Minibinder design against a putative Streptomyces UDP-glucose 4-epimerase

The target was a putative UDP-glucose 4-epimerase from Streptomyces, or possibly one domain of it.

Target sequence: MLKQATADGLVRAVSLRLPTLYGLAPRPGGERGVVAAMTRRALAGQPLTLWNDGTVRRDLLHVRDAAAAFAAALDHADALAGRHWPVGTGEGVALAELFTLIAWTVAEHTGEPSVPVRTEPPPDGAVGADQESVRVDPSAFHGRTGWRHAIRPRPGVRRTVAALVTREEHTSSLP

Starting binder sequence: QKYVRITLEEYDDEDGEELAVFYFEFVEDDDEDDYSDPQVVINAVVKDLDYIRAVFEEAASLLRKQGFDVKLFELESSS

All structures and binding outcomes here are predictions from computer models, not measurements.

The first variant of the binder, Glu28Gln/Asp48Ala/Tyr51Phe/Leu63Phe, was predicted to weaken binding. In the starting complex, Tyr51 of the binder's helix lay against target Leu21, Tyr22, Gly23 and Val63, and binder Leu63 met target Ala71. The other substitutions replaced residues that made little or no contact. The variant could not be placed reliably on the target, so the cause remained unclear.

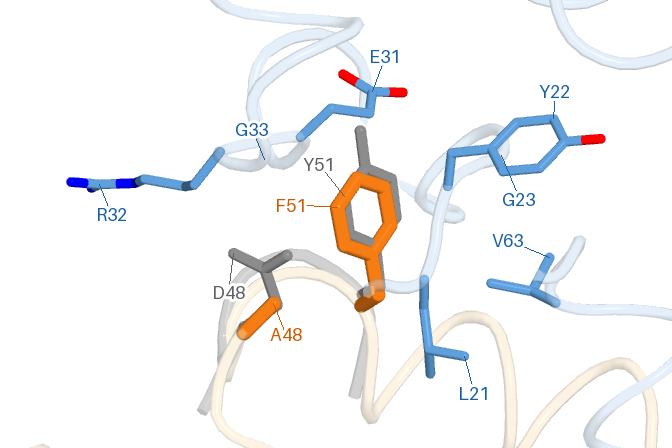
Tyr51Phe and Asp48Ala near target Leu21, Tyr22, Arg32 and Val63, with old side chains in gray, new ones in orange and target residues in blue. Here and below, any dashes link polar atoms that lie close in one sampled model; a bond that most other predictions lack is treated as absent in the text.

Tyr51Asp/Glu58Lys was strongly disfavored by the calculation. No dependable complex emerged, but both substitutions looked chemically awkward. Aspartate would put a charge against the largely nonpolar patch that the tyrosine had covered, and lysine would put a positive charge beside target Arg64, which Glu58 had touched.

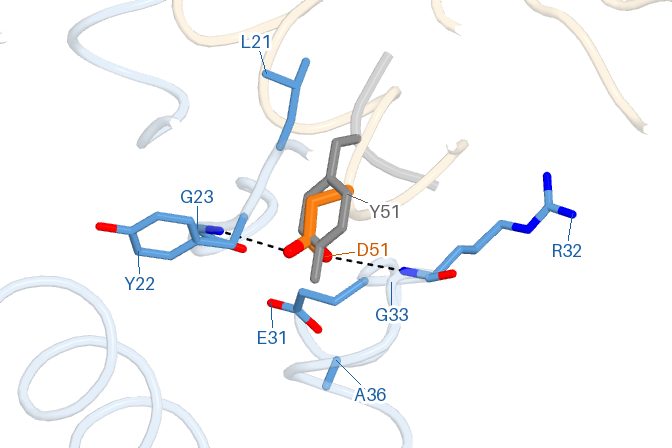
Tyr51Asp beside target Leu21, Tyr22 and Gly23.

Asp50Asn/Glu58Lys was also predicted to weaken binding greatly, again without a trustworthy placement. The original acidic side chains had rested against target Arg32 and Arg64, respectively. Repulsion between Lys58 and target Arg64 could explain both this result and the previous one, although that substitution was never tested alone.

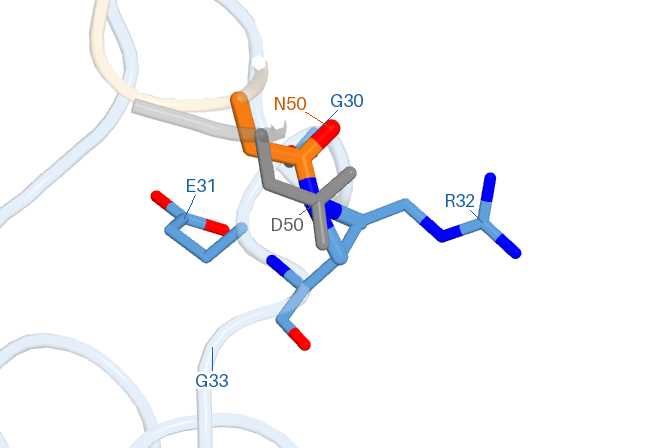
Asp50Asn near target Gly30 and Arg32.

Phe22Leu/Tyr51Leu was predicted to strengthen binding and became the parent sequence. Leu22, on the binder's second strand, kept the contact with target Phe70, and Leu51 reached the same target residues as the tyrosine had. Binder Leu63 also gained a contact with target Leu74. The smaller aliphatic side chains may have let the surfaces fit more closely, but their contributions could not be separated.

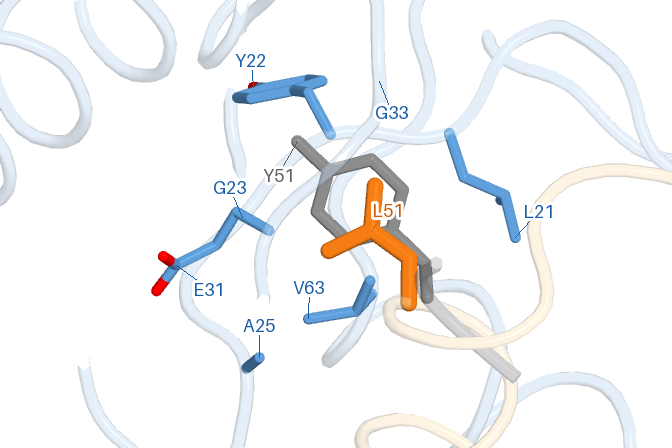
Tyr51Leu against target Leu21, Tyr22, Gly23 and Val63.

Val41Leu/Asn43Gln/Val55Ala/Ala59Lys was heavily disfavored, and its binding mode was uncertain. In the parent sequence, Val41 and Asn43 belonged to the binder's third strand, which paired through backbone hydrogen bonds with target Arg12, Val14 and Leu16. Val55 and Ala59 faced the target helix around Ala67. Trimming the valine probably removed nonpolar contact, while lysine may have been too long and polar for the alanine's place.

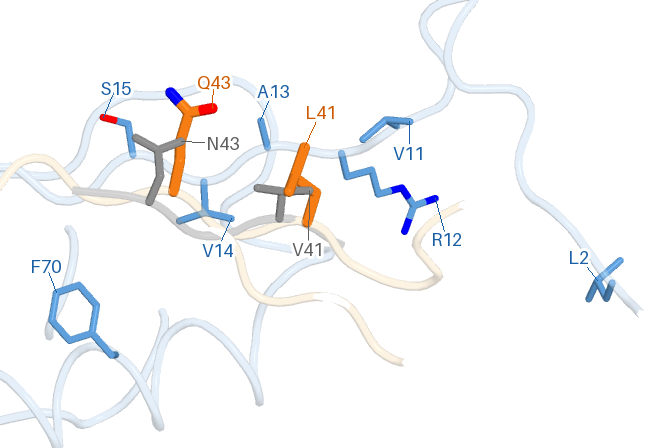
Asn43Gln and Val41Leu along target Val11, Arg12, Val14 and Ser15.

The calculation went sharply against Leu22Tyr/Leu51Asn/Glu58Asp/Phe68Tyr. Tyr22 still met target Phe70, but Asn51 traded the leucine's broad nonpolar contact for a hydrogen bond to the backbone of target Leu21. The shorter Asp58 lost the salt bridge that Glu58 made with target Arg64, and Tyr68 no longer held against target Leu74. The new hydrogen bond was apparently poor compensation.

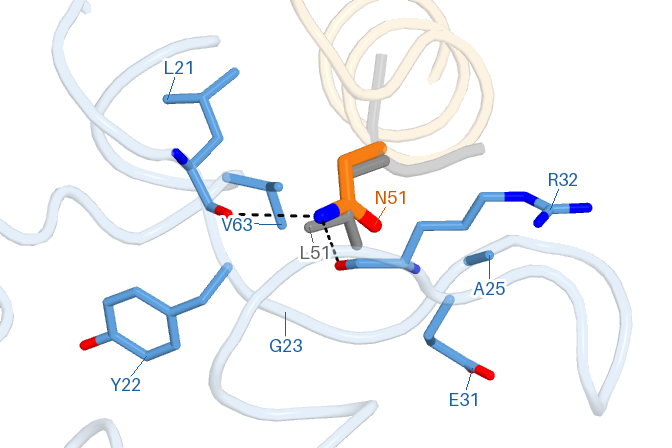
Leu51Asn beside target Leu21, Tyr22, Gly23 and Val63.

Asn43Arg/Glu58Gln left predicted binding essentially unchanged, and the parent sequence was kept. Arg43 gave up the asparagine's hydrogen bond to target Ser15 but preserved the backbone pairing with target Val14 and Leu16. Gln58 still touched target Arg64, without a salt bridge. Unless the effects offset each other, neither lost interaction contributed much.

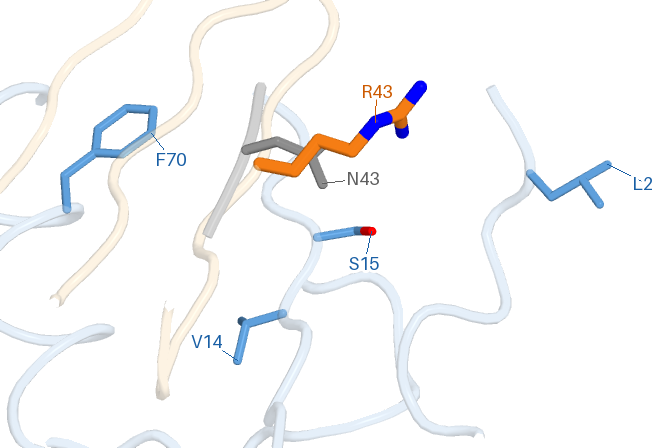
Asn43Arg near target Val14 and Ser15.

Phe24Asp/Asp50Gly/Glu58Met/Ala59Tyr was predicted to weaken binding. Asp24 left target Phe70 and lay against target Leu74, an unpromising neighbor for a carboxylate, and the salt bridges from binder positions 50 and 58 disappeared. Tyr59 extended to target Phe70 and Ala71, and binder Val45 added backbone pairing, but binder Ile42 lost target Val14. Charge on the nonpolar face may have outweighed the gains.

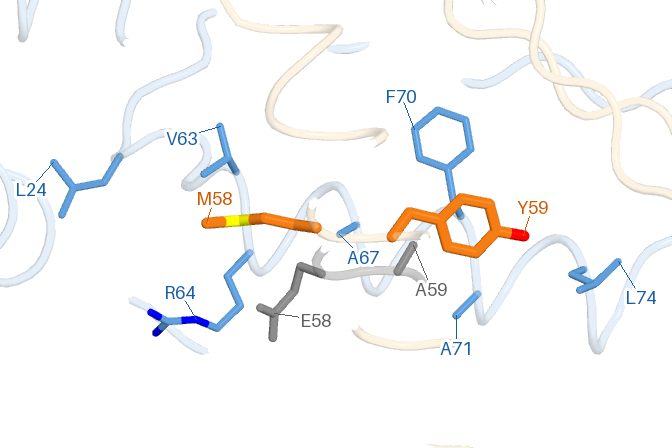
Glu58Met and Ala59Tyr along target Val63, Arg64, Ala67, Phe70 and Ala71.

Ile42Val/Asp48Tyr/Asp50Met/Leu62Ile brought a large predicted loss of binding and gave no reliable complex. Binder Ile42 had reached across target Val14, Leu16, Phe70, Ala73 and Leu74, so shortening it could have left a cavity at the heart of the interface. However, the variant also removed the salt bridge to target Arg32 and reshaped the side chain lying over target Ala67 and Ala68.

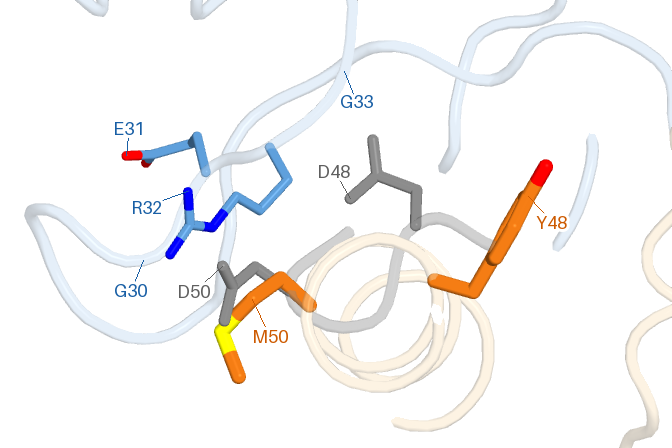
Asp50Met and Asp48Tyr near target Gly30, Arg32 and Gly33.

Ala59Pro/Leu62Tyr was strongly disfavored. Pro59 touched target Ala67 and Phe70, while Tyr62 met target Ala71 in place of the leucine's partners, Ala67 and Ala68. These contacts did not account for so large a loss. Proline lacks the amide hydrogen needed within a helix and may have distorted the binder.

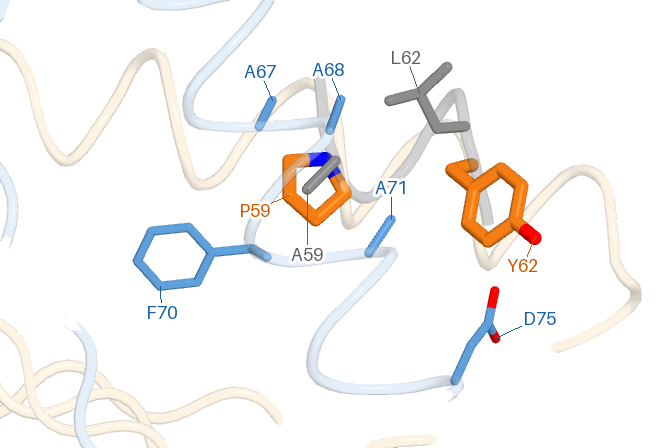
Leu62Tyr and Ala59Pro facing target Ala67, Ala68, Phe70 and Ala71.

Ala54Leu/Glu58Leu made little difference to predicted binding and was not carried forward. Leu54 stayed against target Val63, but both it and binder Glu57 lost touch with target Pro26. Leu58 exchanged the salt bridge for nonpolar contact with target Val63 and Arg64, again suggesting that this position did not need a negative charge.

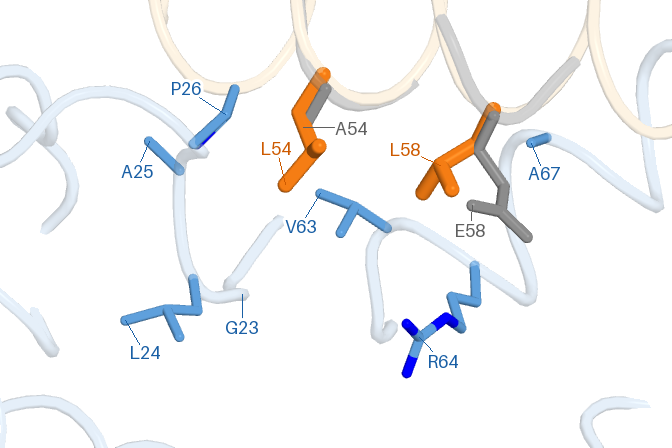
Ala54Leu and Glu58Leu near target Pro26, Val63 and Arg64.

Gln39Leu/Val41Ala/Asp50Arg/Val55Ala was predicted to weaken binding substantially, and its position on the target was unresolved. Arg50 would bring a like charge toward target Arg32. Ala55 would cover less of target Val63, Ala66, Ala67 and Phe70 than valine had. The other substitutions fell on the binder's pairing strand, where alanine is a poorer strand former than valine. Any of these could have contributed.

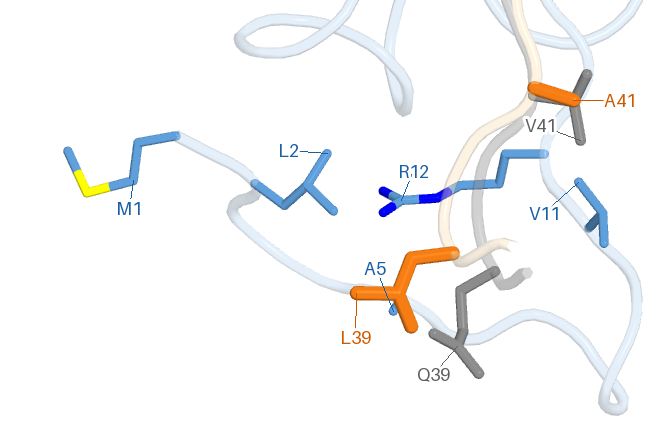
Val41Ala and Gln39Leu beside target Val11 and Arg12.

The calculation strongly disfavored Val4Pro/Asp48Ser. Binder Val4 had only grazed target Leu74, and Asp48 had only grazed target Arg32 and Gly33. Neither replacement made a steady contact, but such small losses hardly explained the result. A proline in the binder's first strand may have disrupted its own sheet.

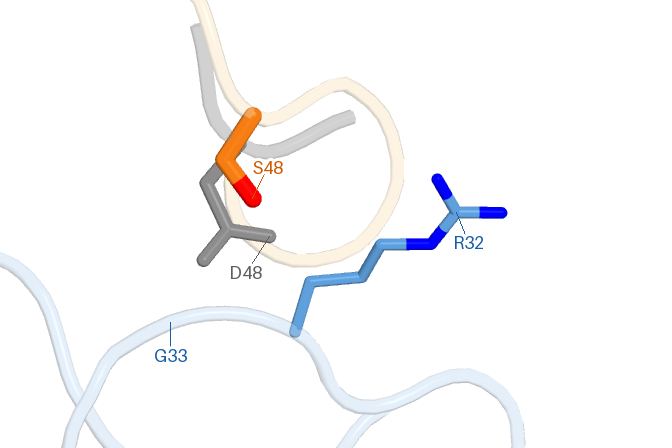
Asp48Ser near target Arg32 and Gly33.

Leu22Phe/Gln39Leu/Leu51Ala/Leu63Trp was predicted to bind more weakly than the parent sequence. Ala51 reached only target Leu21, leaving the rest of that patch uncovered, and Phe22 made no lasting contact. Trp63 met target Phe70 instead of Ala71 and Leu74, perhaps crowding its neighbors, since binder Ile42 also lost target Val14. Leu39 retained the backbone hydrogen bond to target Arg12.

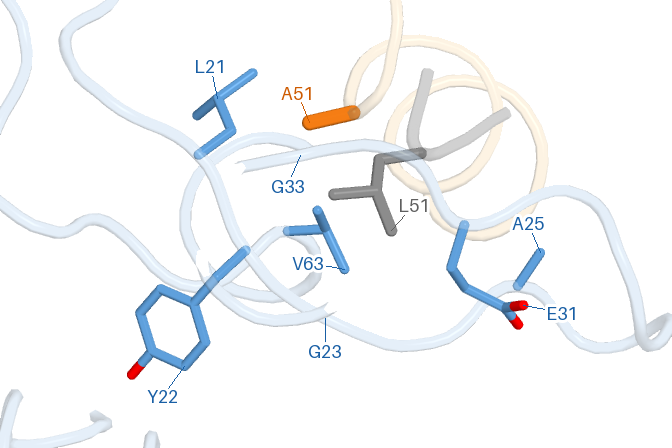
Leu51Ala facing target Leu21, Tyr22, Gly23 and Val63.

Ala44Gln/Glu58Asp was disfavored by the calculation. Binder Ala44 had nestled against target Leu16, Leu18 and Phe70, whereas glutamine only brushed target Leu16 and Arg17. Asp58 again fell short of a salt bridge. The binder shifted, with Val40 pairing to target Val14 and Gln39 losing target Arg12, which suggested that the larger, polar glutamine did not fit the alanine's niche.

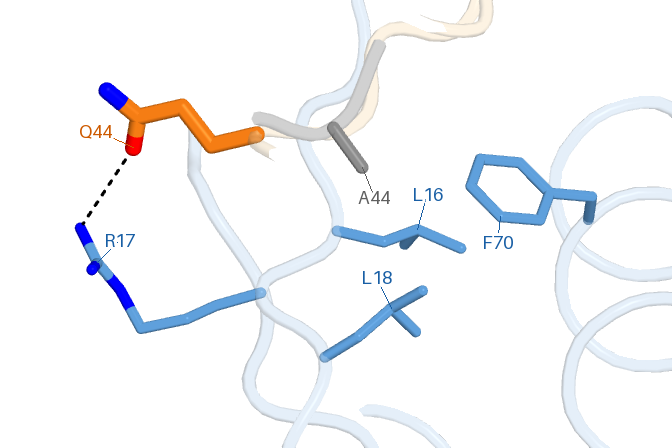
Ala44Gln near target Leu16, Arg17, Leu18 and Phe70.

Phe24Val/Val41Glu/Asp50Gln/Glu58His was predicted to strengthen binding greatly and became the new parent sequence. Val24 kept the contact with target Phe70, and Glu41 kept the backbone pairing while losing target Val11. Gln50 touched target Gly30, and His58 lay against target Val63 and Arg64, with neither forming a salt bridge. Binder Leu62 moved from target Ala67 to Ala71, and binder Phe26 and Leu63 lost target Leu74. The contacts offered no clear explanation for the gain, and no substitution could be credited individually.

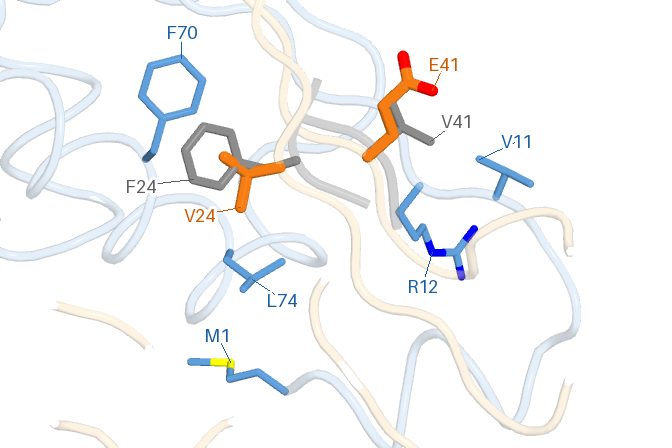
Val41Glu and Phe24Val near target Val11, Arg12, Phe70 and Leu74.

Val4Lys/Glu28Phe/Asp48Thr/Leu63Pro was heavily disfavored and could not be placed with any certainty. Of the residues replaced, only Leu63 had made a firm contact, with target Ala71. Proline there probably disturbed the binder's helix, though the other substitutions may have contributed.

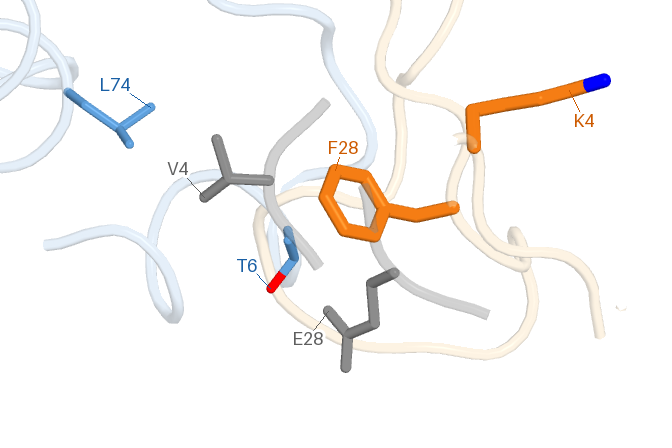
Glu28Phe and Val4Lys with target Thr6 and Leu74, shown with the variant laid onto the pose of the parent sequence.

The best design overall carried Phe22Leu/Phe24Val/Val41Glu/Asp50Gln/Tyr51Leu/Glu58His. It was predicted to bind much more strongly than the starting binder, and its interface was modeled with confidence.

Final binder sequence: QKYVRITLEEYDDEDGEELAVLYVEFVEDDDEDDYSDPQVEINAVVKDLQLIRAVFEHAASLLRKQGFDVKLFELESSS

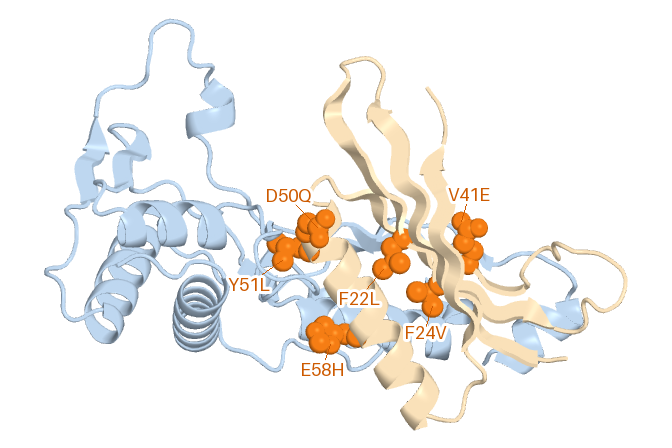
The whole final complex, with the target in pale blue, the binder in pale orange and side chains that differ from the start as orange spheres.

Taken together, the predictions favored a binder whose residues 39 to 43 paired backbone to backbone with target Arg12, Val14 and Leu16. Side chains at binder positions 41 and 43 had some latitude, whereas the best designs kept Ile42 and a small Ala44 against the nonpolar surface around target Leu16 and Phe70. Moderately sized aliphatic residues were favored at binder positions 22 and 24, also facing target Phe70, and at 51, over target Leu21, Tyr22, Gly23 and Val63. Binder Val55, Ala59, Leu62 and Leu63 completed the cover of the target helix. Salt bridges to target Arg32 and Arg64 appeared dispensable, with glutamine and histidine serving at binder positions 50 and 58.

The calculation disfavored variants that put positive charges at those two positions, polar or very small residues at 51, bulky residues at 44, 59, 62 or 63, or proline in a binder strand or helix. Because substitutions always came in groups, these preferences remained inferences from the combinations tried.